# Fitting a minibinder to a nickel-responsive regulator

An exposed beta strand runs beside a pair of helices, forming a surface of hydrophobic side chains fringed with charges. This is the face of our target, a nickel-responsive regulator from Pseudomonadota, that a 67-residue minibinder covers. All structures and binding effects here are computed predictions, not measurements.

Target sequence: MGAVERMTITMPAELAETLRQTVAGGEYASTSEVVREALRDWTRSRDTERRELEALRAAIKAGLDSGPGIPADQVFAELRARYAAKS

Starting binder: SEEIKELIKEALENGDGIIFPLENGATLELSIDAELLKLLKKIVEEDPEFSSVSALIVDAIRQYLNQ

Each design makes one or more swaps in the parent, the best binder so far. Target residues are always introduced as such, and the rest belong to the binder.

## Design 1: I32R

Problem: I32, on the binder's second strand, pairs its backbone with target E5 and packs against target M7. If I32R were made, would predicted binding suffer?

Solution: Yes, it would. No reliable pose emerges, but arginine plausibly fits poorly where a hydrophobic side chain meets methionine.

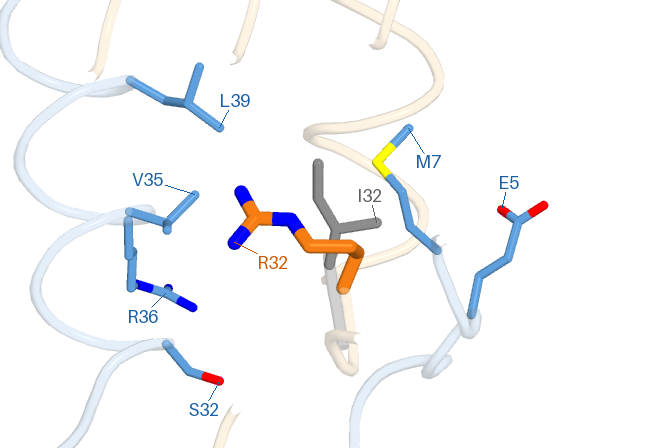
I32R near target E5, M7 and R36, with the old side chain gray, the new one orange and target residues blue. These views use one predicted model apiece and draw its polar contacts as dashes; only those that persist from model to model count as bonds in the text.

## Design 2: L28F, L56F, A60G

Problem: L28 pairs with target I9 and touches target M11 and T31, while L56 and A60 rest against target W42. With L28F, L56F and A60G, is modelled binding tighter, looser or the same?

Solution: Far looser, and the pose is uncertain. The rings may crowd the interface, or glycine may destabilize the third helix.

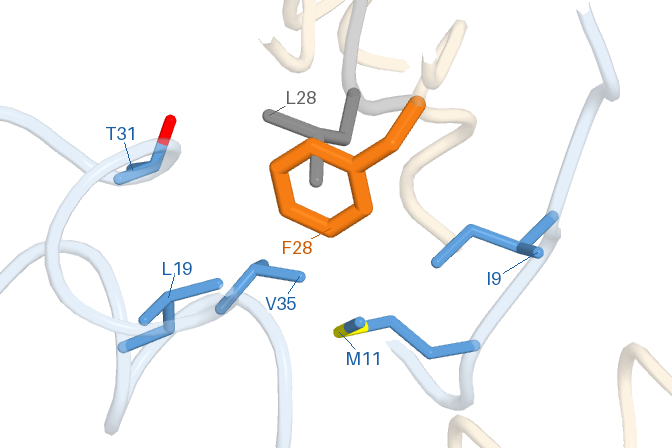
L28F among target I9, M11, T31 and V35.

## Design 3: L39K

Problem: Binder L39, on the second helix, has no lasting target contact. True or false: L39K is predicted to outperform the parent.

Solution: True, and this design becomes the parent. Lysine lies against target T43 and forms a salt bridge with target D47, probably helping because its long side chain brings a positive charge within reach of the acid.

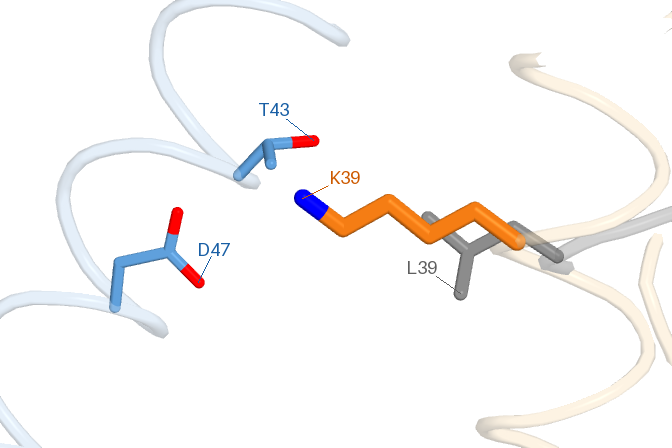
L39K beside target T43 and D47.

## Design 4: A26D, D59N, Y64Q

Problem: A26 pairs with target M11, and D59 grazes target W42. Y64 hydrogen-bonds to target Y28 and nestles among target V34, E37, A38 and D41. Are A26D, D59N and Y64Q good or bad for predicted binding?

Solution: Bad. D26 gains a salt bridge to target R20, N59 changes little, and Q64 hydrogen-bonds to target Y28 and D41. Most of the tyrosine's packing disappears, however, which may outweigh these polar gains.

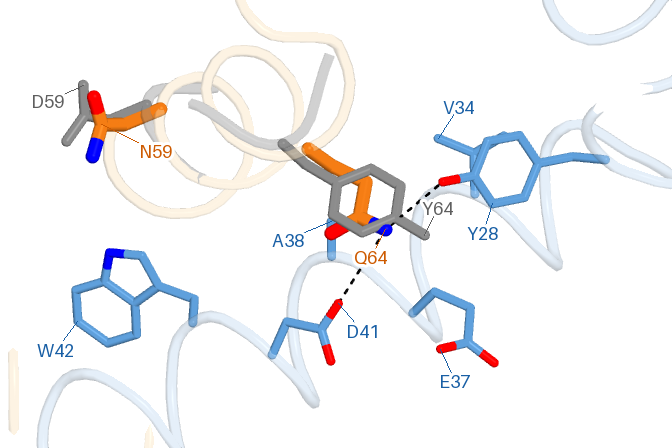
Y64Q and D59N with target Y28, A38, D41 and W42.

## Design 5: E29V, I57S

Problem: E29 hydrogen-bonds to target T8, and I57 contacts target M7, I9 and L39. Do E29V and I57S make a weaker binder in the model?

Solution: No, a stronger one, so both carry forward. V29 meets target R6, S57 keeps only target I9, and L30 gains contact with target M7. Valine suits strands, and serine may let the chains settle closer, but their contributions cannot be separated.

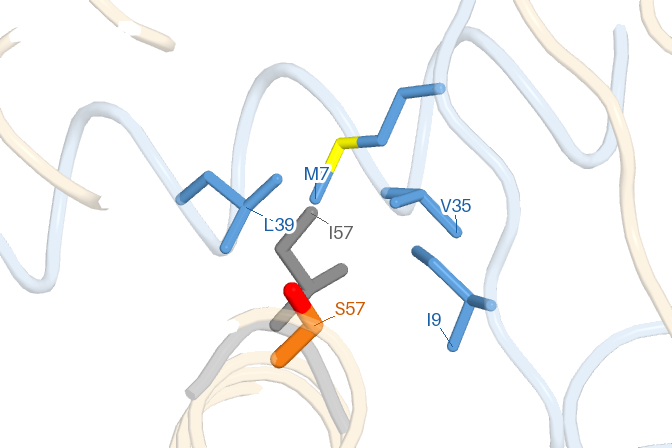
I57S facing target M7, I9, V35 and L39.

## Design 6: L37K, K41N

Problem: L37 touches target E5 and M7, while K41 only brushes target E5. Rank L37K plus K41N against the parent: which is predicted to bind more strongly?

Solution: Neither; they look equivalent, so the parent stays. K37 makes a salt bridge with target E5 and a hydrogen bond to the backbone of target R6, perhaps offsetting lost packing against target M7. N41 has no stable contact.

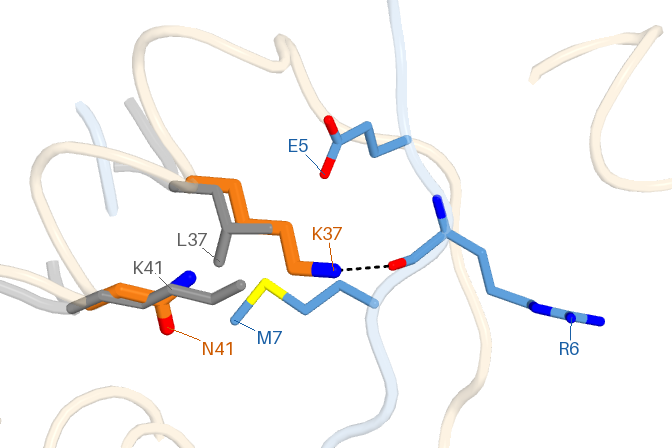
L37K and K41N near target E5, R6 and M7.

## Design 7: L7K

Problem: L7, on the first helix, has no persistent contact with the target. Would L7K hurt computed binding?

Solution: No, it would hold steady. Lysine finds no partner either, which likely explains the tie. The swap is not kept.

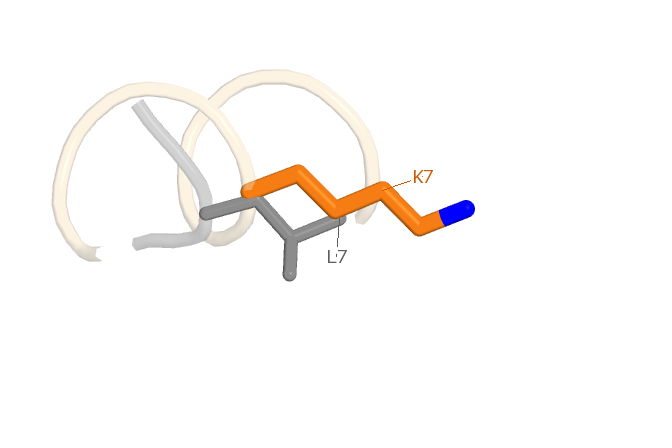
L7K, with no target residue close enough to draw.

## Design 8: L30Y, A34M, Q67L

Problem: L30 sits among target M7, I9, S32 and V35. A34 touches target A3 and E5, and Q67 meets target T18. What is the predicted verdict on L30Y, A34M and Q67L: tighter, looser or the same?

Solution: Looser. Y30 and L67 keep the same partners, while M34 loses target E5 and L37 loses target M7. Tyrosine may be too bulky here, though the contacts do not settle the cause.

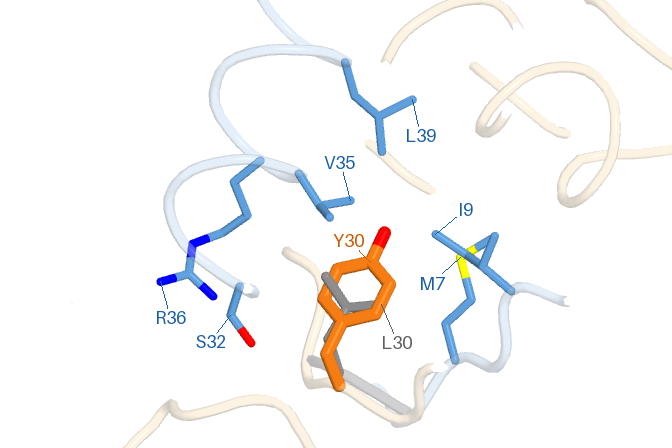
L30Y among target M7, I9, S32 and V35.

## Design 9: I8D, L12Q, I18G

Problem: On the first helix, I8 skims target R6 and L12 leans on it. I18, on the first strand, has no regular target partner. True or false: I8D, L12Q and I18G together would beat the parent in predicted binding.

Solution: True, and all three carry forward. None of the new residues holds a target contact, so the benefit seems indirect. Elsewhere, D16 gains bonds to target S32 and R36, and L36 reaches target L39, suggesting a shift in how the binder sits.

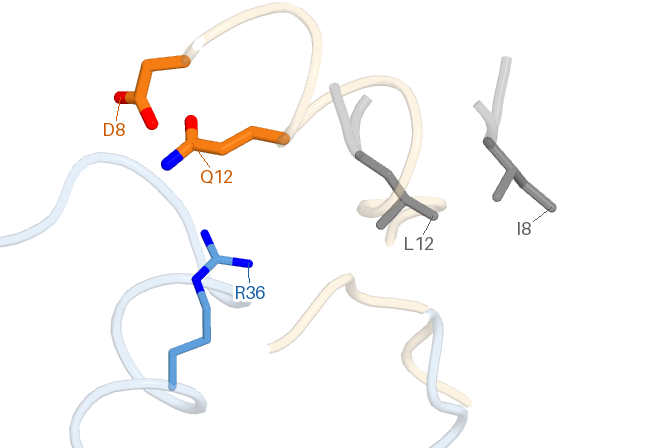
L12Q and I8D with target R36, the old binder overlaid on the new pose.

## Design 10: L30S, S31E, L36A

Problem: L30 contacts target M7, I9, S32 and V35, S31 has a backbone hydrogen bond with target R36, and L36 covers target L39, R40 and T43. Good or bad for modelled binding: L30S, S31E and L36A?

Solution: Bad. S30 hydrogen-bonds to target S32 and E31 reaches target V4, but S30 no longer packs against target M7 and I9, and A36 loses its partners. Shortening two leucines probably sacrifices too much hydrophobic contact.

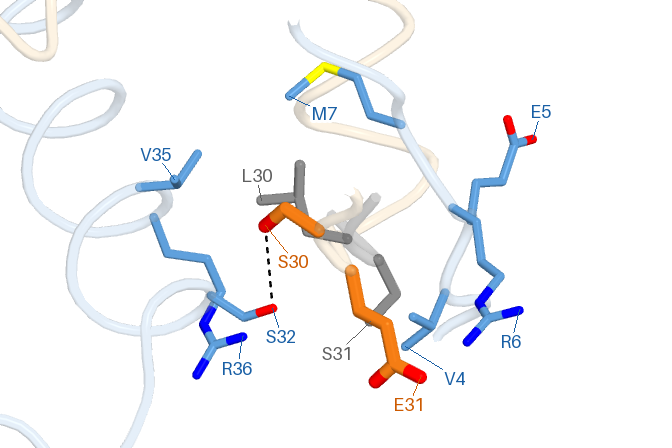
L30S and S31E near target V4, M7, S32 and R36.

## Design 11: D16T, Q67V

Problem: Loop residue D16 bonds to target S32 and R36, while Q67 hardly reaches target T18. Do D16T and Q67V weaken predicted binding?

Solution: No, it is about unchanged, and the parent stays. T16 loses both bonds, and V67 only grazes the target. D8 picks up target R36 and S30, which may compensate.

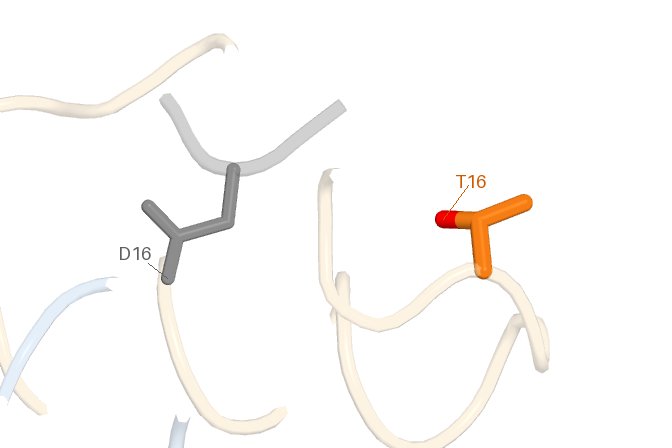
D16T, with the old binder overlaid on the new pose and no target residue near enough to draw.

## Design 12: T27V, S31P, R62E

Problem: T27 brushes the target strand, S31 has its backbone bond with target R36, and R62 touches target L15 and forms a salt bridge with target E14. Which ranks higher in computed binding, the parent or T27V, S31P and R62E together?

Solution: Neither, so the parent remains. V27 stays peripheral, P31 preserves the backbone bond, and E62 keeps target L15 but loses the salt bridge. That bridge may be dispensable, or new packing by I19 and L28 may make up for it.

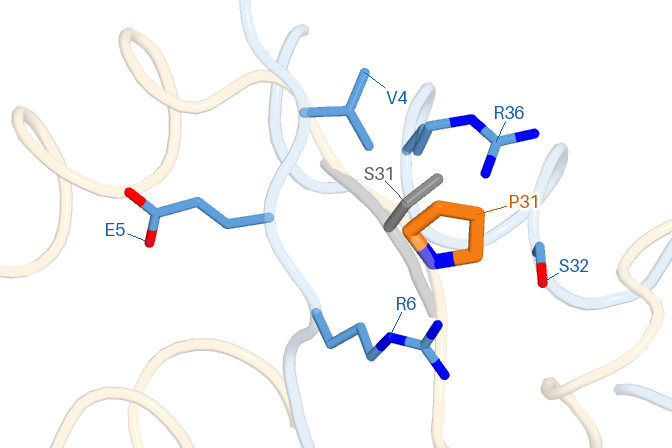
S31P near target V4, R6, S32 and R36.

## Design 13: L28Y, L65A

Problem: L28 presses against target M11 and V35, and L65 against target T18, L19 and T22. If L28Y and L65A were made, would predicted binding suffer?

Solution: Yes. Y28 adds hydrogen bonds to target S32 but leaves target M11, and A65 scarcely reaches target T18. Lost helix packing and an oversized ring are both plausible causes.

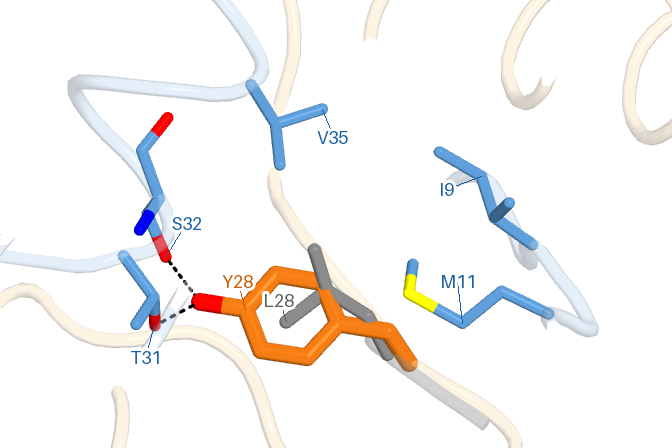
L28Y with target M11, T31, S32 and V35.

## Design 14: I32R, D33N, L37A

Problem: I32 and L37 both contact target E5 and M7, while D33 skims the start of the target chain. Do I32R, D33N and L37A leave modelled binding tighter, looser or the same?

Solution: Looser. N33 bonds to target R36 and A37 retains target M7, but R32 and A34 lose their backbone pairing. Arginine is a likely contributor, since it also hurts on its own in design 1.

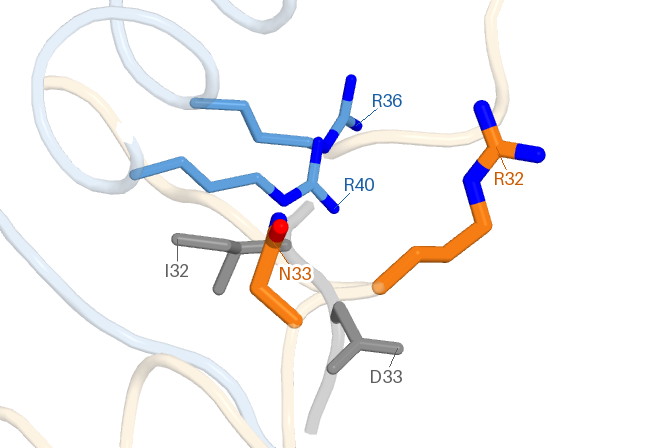
I32R and D33N near target R36 and R40, the old binder overlaid on the new pose.

## Design 15: L30K, I43K

Problem: L30 occupies the hydrophobic patch around target M7, I9 and V35, and I43 lies against target W42 and R46. True or false: L30K with I43K is expected to outperform the parent.

Solution: False; it is predicted to bind far worse. K30 loses packing against target M7 and I9 and sits near target R36. K43 gains a salt bridge to target D47 but approaches target R50. Lost packing and repulsion between positive charges probably combine.

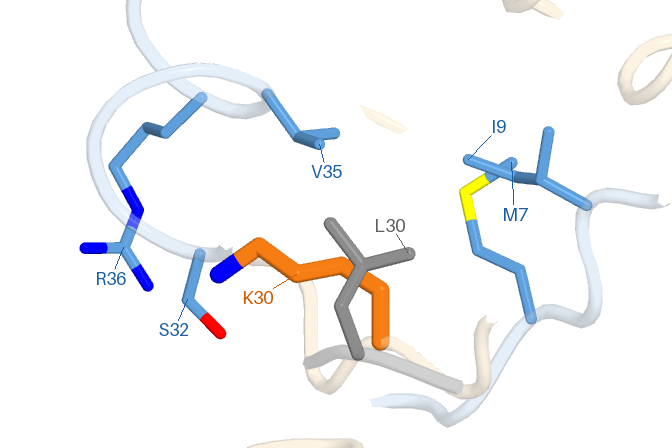
L30K among target M7, I9, V35 and R36.

## Design 16: I32P

Problem: I32 pairs with target E5 and rests on target M7. Is I32P good or bad for predicted binding?

Solution: Bad. Proline still touches target M7, but the backbone bond to target E5 disappears, as does the one from A34 to target A3. Proline has no amide hydrogen to donate, so the end of the strand pairing probably frays.

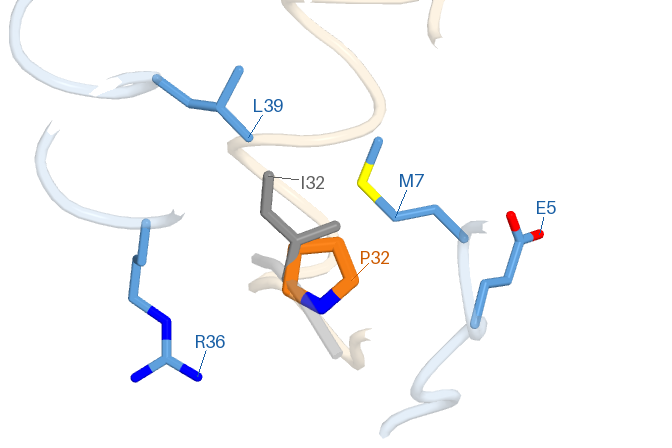
I32P beside target E5 and M7.

## What this target wants

Design 9 is the best overall and is predicted to bind far better than the start. It carries I8D, L12Q, I18G, E29V, L39K and I57S.

Final binder: SEEIKELDKEAQENGDGGIFPLENGATLVLSIDAELLKKLKKIVEEDPEFSSVSALSVDAIRQYLNQ

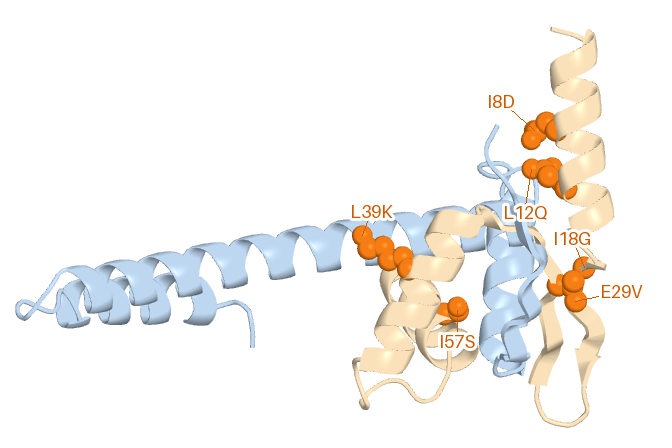
The final complex, with the target pale blue, the binder pale orange and side chains that differ from the start as orange spheres.

The predictions favor unbroken backbone pairing from A26, L28, L30, I32 and A34 to target M11, I9, M7, E5 and A3. Along that strand, they prefer medium-sized aliphatic side chains: leucine at 28 and 30, and isoleucine at 32.

On the binder's helices, they favor hydrophobic cover for the target's L39 and W42 region, supplied by L36, L40, I43, L56 and A60, along with an aromatic Y64 and leucine at 65. Charge helps at the rim, where K39 meets target D47. A small serine at 57 is accommodated alongside V29, as are polar residues at 7, 8 and 12.

The clearest things to avoid are arginine and proline at 32, each tested alone. With less certainty, because the swaps come in groups, the predictions also disfavor aromatic rings at 28 or 30, serine or lysine at 30, and smaller side chains at 36, 64 or 65. On this surface, extra polar bonds seldom appear to repay a large loss of packing.